Q: A binder for the phage tail tip protein J-related protein from Pasteurella multocida faces a site made largely of strands, where greasy side chains lie among charges and backbone groups that need hydrogen-bond partners. How does a nanobody cover the first without stranding the second?

The target: MFEPLDTTTATAGLEKVRQVNVQADGDGIALSFETMTKHSAMVKYQIKLYKAGTFYKIYDDLTSPNYKFTGLPDGEYTAEIRAKNEQGQLSEAVTKSFNISFA

The starting nanobody: EVQLVESGGGLVQAGESLRLSCAASGSLSNIFSMGWYRQPPGKQREGVAAIYSNGYTRYAESVKGRFAISKANAKNTVYLQMNSLRPEDTAVYYCKVADDNGFYWGQGTQVTVSS

This is the structural model for those sequences.
Amino acid sequence: MFEPLDTTTATAGLEKVRQVNVQADGDGIALSFETMTKHSAMVKYQIKLYKAGTFYKIYDDLTSPNYKFTGLPDGEYTAEIRAKNEQGQLSEAVTKSFNISFA
Amino acid sequence: EVQLVESGGGLVQAGESLRLSCAASGSLSNIFSMGWYRQPPGKQREGVAAIYSNGYTRYAESVKGRFAISKANAKNTVYLQMNSLRPEDTAVYYCKVADDNGFYWGQGTQVTVSS
Repeated sequence: MFEPLDTTTATAGLEKVRQVNVQADGDGIALSFETMTKHSAMVKYQIKLYKAGTFYKIYDDLTSPNYKFTGLPDGEYTAEIRAKNEQGQLSEAVTKSFNISFA
Repeated sequence: EVQLVESGGGLVQAGESLRLSCAASGSLSNIFSMGWYRQPPGKQREGVAAIYSNGYTRYAESVKGRFAISKANAKNTVYLQMNSLRPEDTAVYYCKVADDNGFYWGQGTQVTVSS
């Protein structure tokens, strides 16, 4: 009996963002990424932030493959980044962890 | 699977220097930051210094001008040079690393500064 393979492109019919990078940028955090979709002009993005494992804030319907977080309180964060198609369907998340110290 | 090992702690007199090291090993993925926290006797753990993957640094106000953080990327090692030590710098010092997958802490090294 052959087991089904889990693929990163199977959910919602939309590929995950790629090459997610976070960098300290002055008093903020710069996040950037790429997408593998052929229809990038119509694709939007969602970033969901968790602080210490608890939902903190959502940034929806973003049109750029980058975002700068400013004014975040000190703490440990995990960002979930998803692509969103014209029908509002979301890709699987890519996650990145980062922290704010001494801000 | 990730291990952080601090070293370089000890007993010194006020005005002297110490250098802490923290070597990170295991399955780390794209380190975002490395840093030092300390827990003074009877107090909560507090941040001391951090260095980010792009080389940017942060310091607690109480240590600015006396402490310097640096790293050796090839060794996944962060250092804390502590100069002009004061009795109030007495604490257990902990290394902290953040990577793509999460946050990791060392077991701590004791620094004691006598007057």

A: It starts with CDR1 on a largely hydrophobic patch, CDR2 beside the adjoining residues, and CDR3 along a strand with a salt bridge on either side. All structures and outcomes here are computed predictions, judged at the interface, rather than measurements. Numbering runs sequentially along each chain, not by an antibody scheme. Mutations are always the binder's, and each candidate is compared with the template, the best design so far.

Q: Is F32Y+S53L+F103Y predicted to weaken or strengthen binding?

A: To weaken it. In the template, the binder's F32 rests on the target's V22, Q23, I29, F98 and N99, its F103 lies against the target's E76, S97, F98 and N99, and its S53 has no steady partner. The candidate has no reliable pose. Burying new hydroxyls could be costly, but the mutations can't be judged separately.

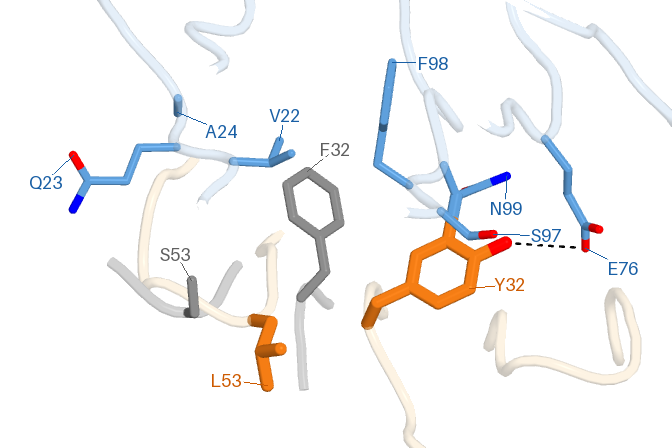
F32Y and S53L near the target's V22, Q23 and F98, with old side chains gray, new ones orange and target residues blue. Each close-up shows one of several predicted models, with close polar atoms joined by dashes; the text counts only contacts that most of the models share.

Q: Explain what F103W does to binding.

A: It is predicted to impair it, and the template stays. The complex becomes uncertain once this CDR3 ring is enlarged. In these surroundings, the bulkier indole may not settle where phenylalanine meets the target's E76 and S97 to N99.

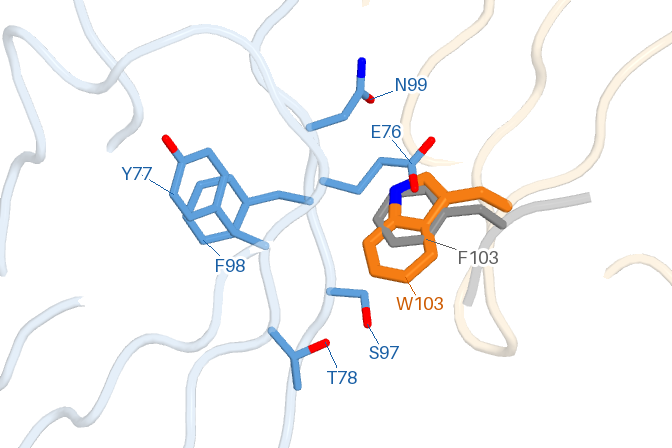
F103W with the target's E76, S97, F98 and N99.

Q: Does Y52F+K96W+D99N make this a better binder?

A: No, a worse one by prediction, with no dependable pose. The binder's Y52 sits on the target's A24, and its D99 only grazes the target's S97. Its K96 forms a salt bridge with the target's E76, which tryptophan cannot do, so that is a plausible but unisolated cause.

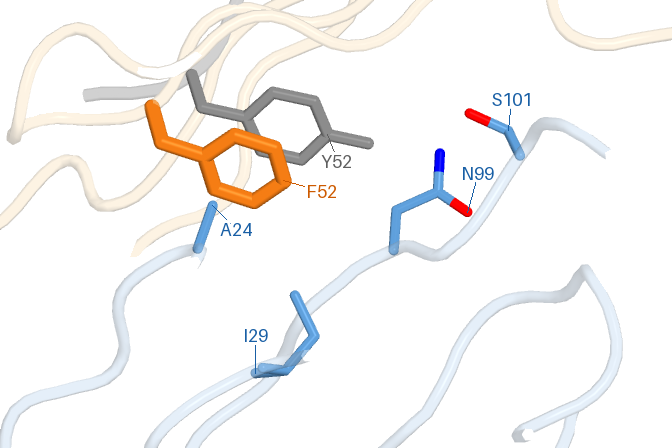
Y52F with the target's A24, I29 and S101.

Q: Which way does F32Y alone shift affinity?

A: Downward, in the prediction. Adding just a hydroxyl to this CDR1 ring leaves the docking uncertain. The patch around the target's V22, I29 and F98 probably offers little to repay that group for leaving water.

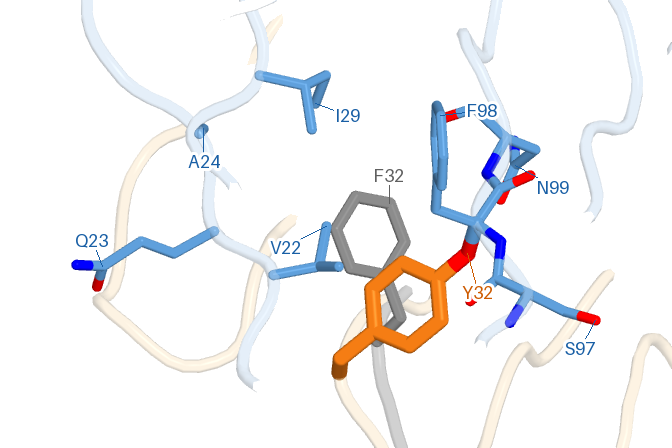
F32Y with the target's V22, I29 and F98.

Q: If we swap in D100W, does the binder hold on any differently?

A: Yes, it is expected to lose hold, and no clear pose emerges. The binder's D100, in CDR3, pairs its charge with the target's K96 and hydrogen-bonds backbone to backbone with the target's S97. Tryptophan gives up the charge, and its bulk may disturb the backbone pairing.

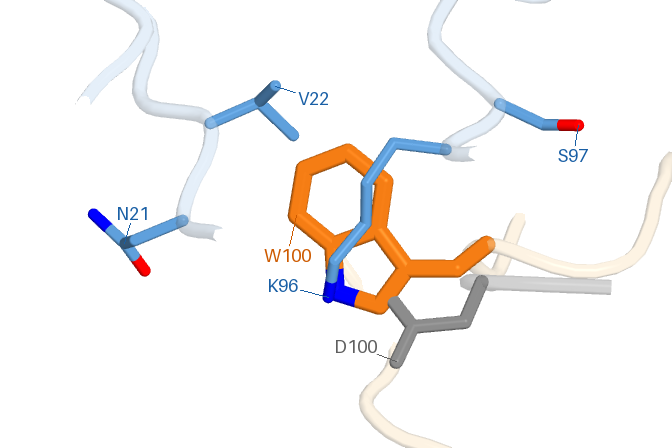
D100W overlaid on the template's pose, with the target's K96 and S97.

Q: Would F32Y+N54I+F103V strengthen the grip?

A: No, the modelled grip weakens and the pose is unresolved. Isoleucine can't reproduce the side-chain hydrogen bond from the binder's N54 to the backbone of the target's A24, and valine covers less than the binder's F103. Since F32Y is unfavorable alone, neither can be singled out.

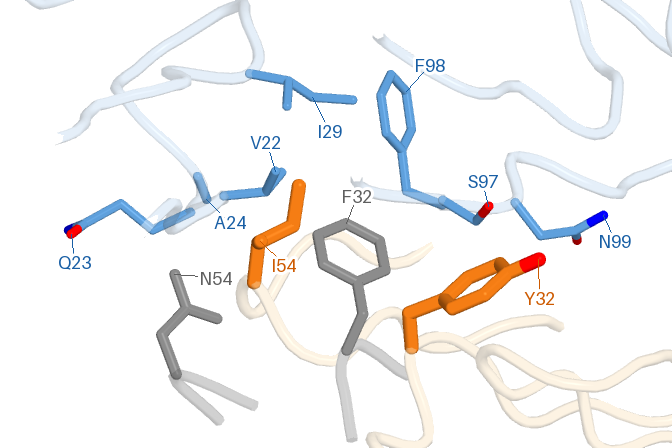
F32Y and N54I with the target's V22, A24 and F98.

Q: Does A98V weaken or strengthen binding?

A: It greatly strengthens predicted binding, and becomes the template. In CDR3, the binder's A98 only brushes the target's N99, whereas valine lies against the target's S97, F98 and N99. The binder's F103 loses contact with the target's F98, but the two added methyl groups seem to fill a gap that matters more.

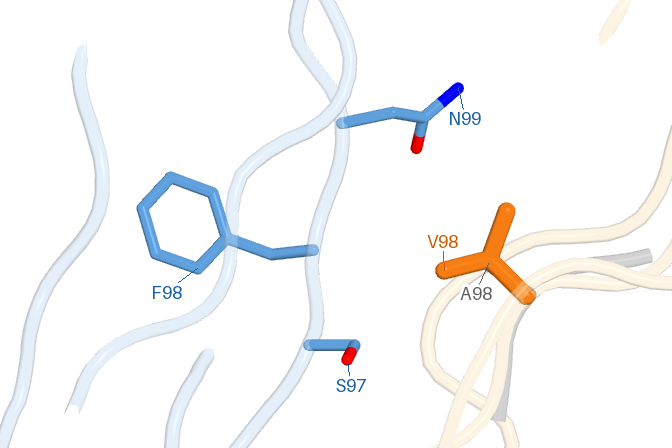
A98V with the target's S97, F98 and N99.

Q: What does F32T do to binding?

A: It impairs it in the model, so it isn't kept. Threonine trades the ring's broad packing for a hydrogen bond to the backbone of the target's S97. Other contacts rearrange: the binder's Y37 replaces its S33 as partner to the target's N99, and its Y52 loses a hydrogen bond to the backbone of the target's S101. The new contacts apparently don't make up for the ring.

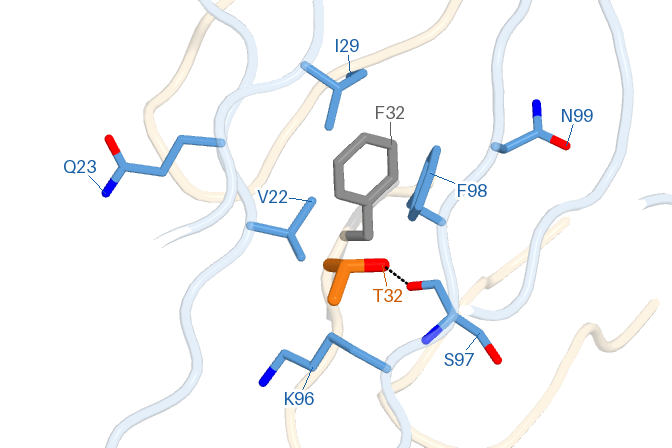
F32T with the target's V22, I29, S97 and F98.

Q: With A98V in place, does F32Y make a better binder?

A: No, a far worse one is predicted. Tyrosine still meets the target's V22, Q23 and F98 but no longer its I29 and N99, and the binder's Y52 loses its bond to the target's S101. This suggests the ring can't seat fully when it carries a hydroxyl.

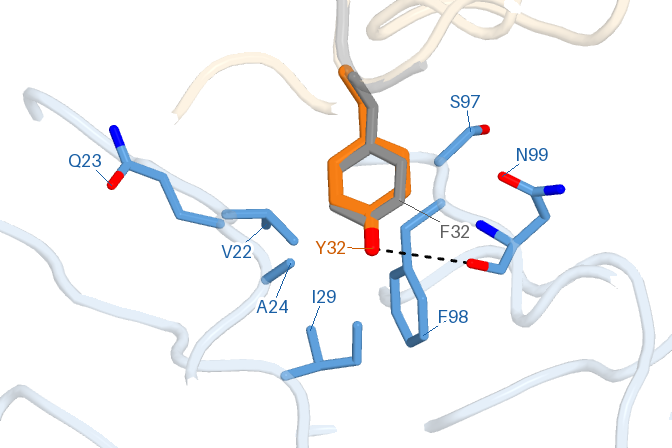
F32Y with the target's V22, Q23, I29, F98 and N99.

Q: Predict the direction in which A50V+Y56L+R58K shifts affinity.

A: Upward; affinity likely rises, and these CDR2 mutations all join the template. The binder's V50 keeps alanine's contact with the target's F102, and its L56 reaches the target's A24, where tyrosine has no steady partner. Its K58 hydrogen-bonds to the target's S101, replacing arginine's packing on S101 and F102. The binder's F32 slips off the target's N99. A snugger CDR2 may explain the gain, but no single mutation can claim it.

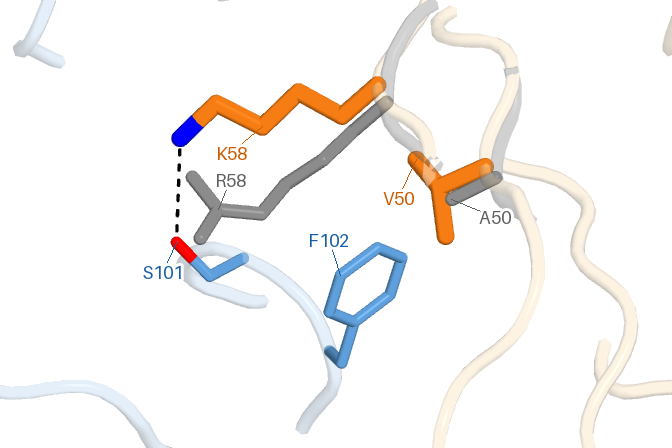
R58K and A50V with the target's S101 and F102.

Q: If we swap in Y59E+D99V+F103W, does the hold change?

A: Yes, it is predicted to hold on better, and this is the new template. The binder's W103 keeps the target's E76 and S97 while exchanging Y77 for A52. The binder's positions 59 and 99 remain marginal, grazing the target's F102 and S97 respectively.

Elsewhere, the binder's G102 gains a backbone hydrogen bond to the target's S97, its F32 regains the target's N99, and its V50 reaches the target's S101. Some contacts go, including the binder's L56 packing on the target's A24. F103W alone hurts the starting design, so its fit may depend on its neighbors, or the other mutations may supply the gain.

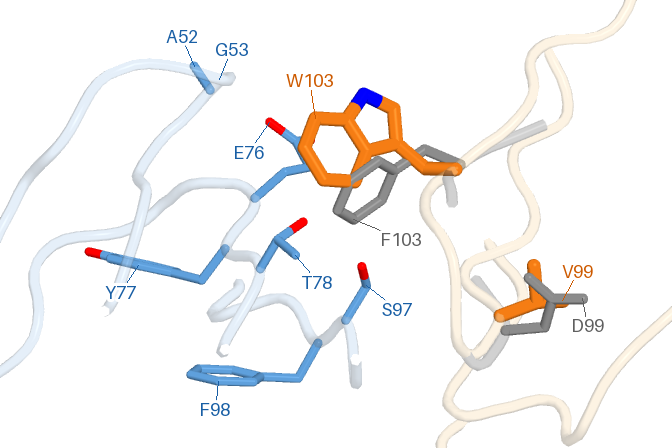
F103W and D99V with the target's A52, E76, Y77 and S97.

Q: Would G102D strengthen the grip?

A: No, the computed grip is much weaker, with no trustworthy pose. The binder's G102 bonds through its backbone to the target's S97. Glycine permits close approaches and unusual backbone angles, either of which aspartate could spoil.

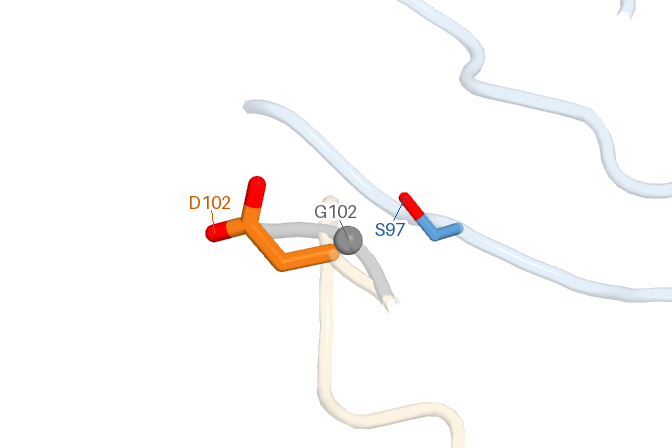
G102D overlaid on the template's pose, with the target's S97.

Q: Does S33K+Y52L+W103S weaken or strengthen binding?

A: It sharply weakens predicted binding, and the complex can't be placed reliably. The binder's S33 hydrogen-bonds to the target's N99, its Y52 touches the target's A24 and bonds to the S101 backbone, and its W103 provides broad packing. Losing a compact polar group and two aromatic rings together leaves several possible causes.

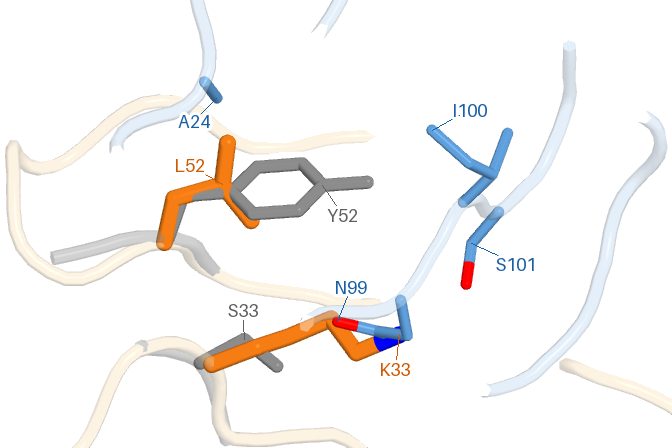
Y52L and S33K overlaid on the template's pose, with the target's A24, N99 and S101.

Q: Explain what L56V+E59I+V98Q does to binding.

A: It is expected to impair it severely, leaving no settled pose. The binder's L56 and E59 hardly reach the target, while its V98 fits against the target's S97 to N99. A longer, polar glutamine there is the likeliest cause, though that is an inference.

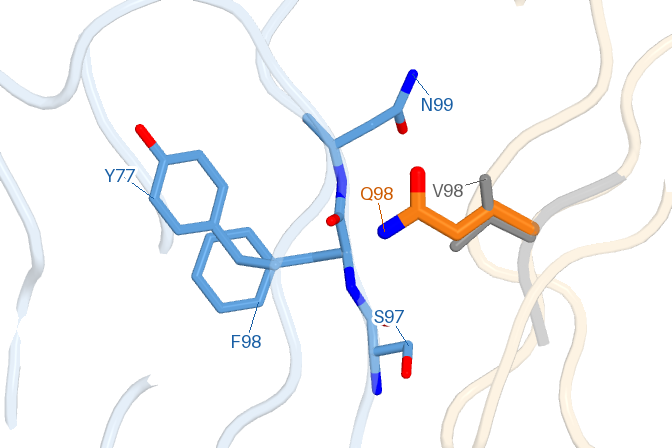
V98Q overlaid on the template's pose, with the target's S97, F98 and N99.

Q: Does F32L+S33T+G102V make this a better binder?

A: No, a much worse one by prediction, with an uncertain pose. Leucine lacks the flat face that the binder's F32 lays on the hydrophobic patch, threonine may crowd the bond to the target's N99, and valine adds bulk beside the target's S97. Any of these could be responsible.

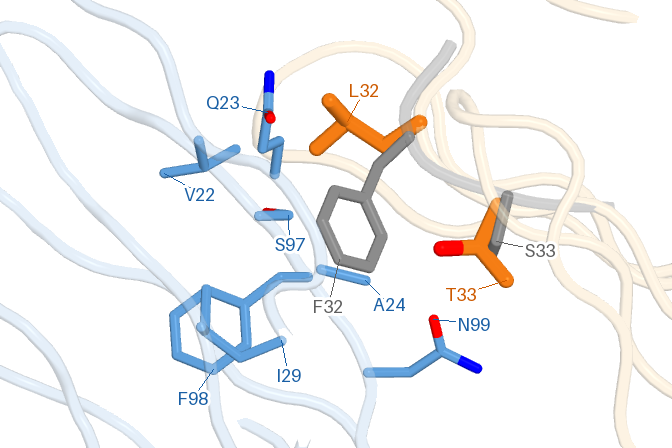
F32L and S33T overlaid on the template's pose, with the target's V22, I29, F98 and N99.

Q: Which way does S33G+Y52D+D100R shift affinity?

A: Steeply downward in the model, and no credible pose is found. The binder loses the hydroxyl that meets the target's N99 and the ring on the target's A24. Arginine also brings a positive charge toward the target's K96, probably turning attraction into repulsion, though each mutation's share is unknown.

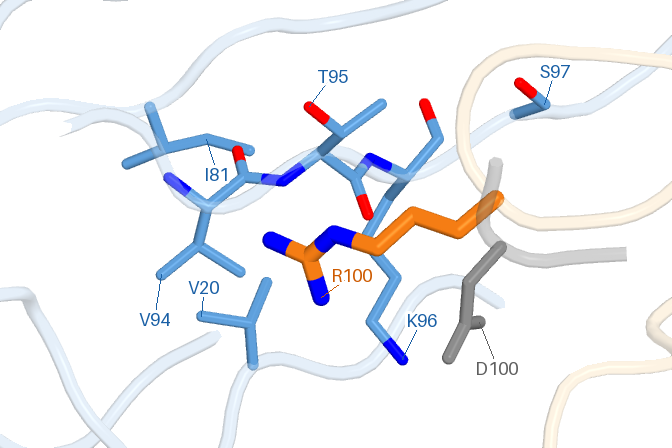
D100R overlaid on the template's pose, with the target's T95, K96 and S97.

Q: If we swap in E59F, does the binder hold on any differently?

A: Not really; the predicted hold is about the same, and the template stays. Glutamate and phenylalanine both only skim the target's F102, though the binder's F32 picks up the target's A24. This edge position seems to tolerate very different chemistry.

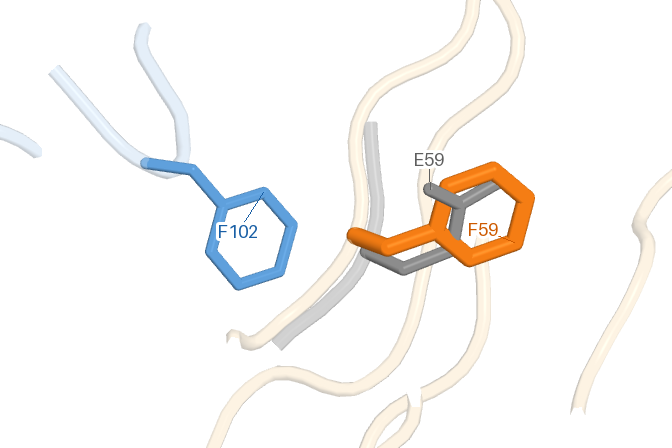
E59F with the target's F102.

Q: Would D100E strengthen the grip?

A: No, it is predicted to weaken it greatly, and the pose becomes unreliable. The charge is preserved, but the side chain is one methylene longer. Aspartate's reach probably lets it meet the target's K96 while the backbone stays paired with the target's S97.

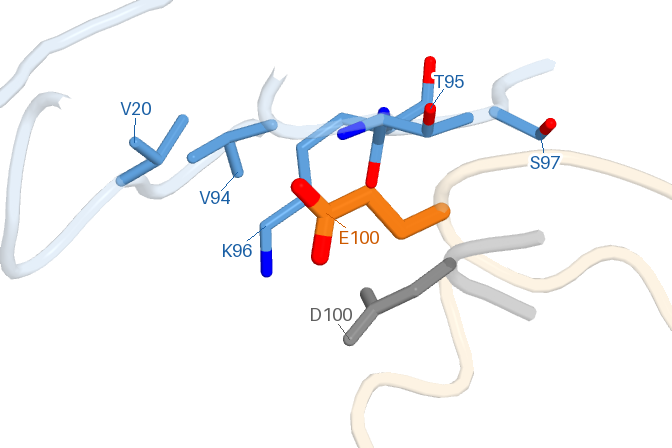
D100E overlaid on the template's pose, with the target's K96 and S97.

Q: Which design comes out best?

A: The one carrying A50V+Y56L+R58K+Y59E+A98V+D99V+F103W. It is predicted to bind far better than the start, and its modelled interface is confident.

Its sequence: EVQLVESGGGLVQAGESLRLSCAASGSLSNIFSMGWYRQPPGKQREGVAVIYSNGLTKEAESVKGRFAISKANAKNTVYLQMNSLRPEDTAVYYCKVVVDNGWYWGQGTQVTVSS

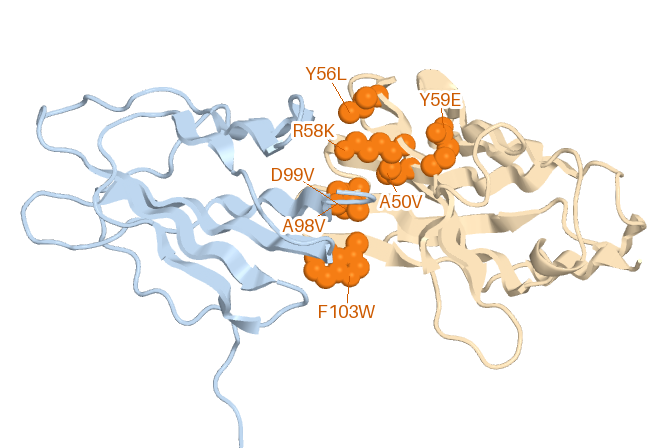
The whole final complex, with the target pale blue, the binder pale orange and side chains that differ from the start as orange spheres.

Q: What does this target want from a binder?

A: The predictions favor phenylalanine at binder position 32, on the target's V22, I29 and F98, and a compact, hydrophobic valine at binder position 98, against the target's S97 to N99. In the rest of CDR3 they favor D100, pairing with the target's K96, and G102, both bonded through the backbone to the target's S97.

Other contacts look worth keeping, though their individual value is less certain. The binder's K96 pairs with the target's E76, and its S33, Y52 and N54 hydrogen-bond to the target's N99, S101 and A24 respectively. Its V50, K58 and A60 gather around the target's F102. Tryptophan at binder position 103 is favored only in combination, and position 59 appears permissive.

On the binder, the predictions argue against tyrosine or a small polar residue at 32, added bulk or charge at 102, and replacing the aspartate at 100, even with glutamate.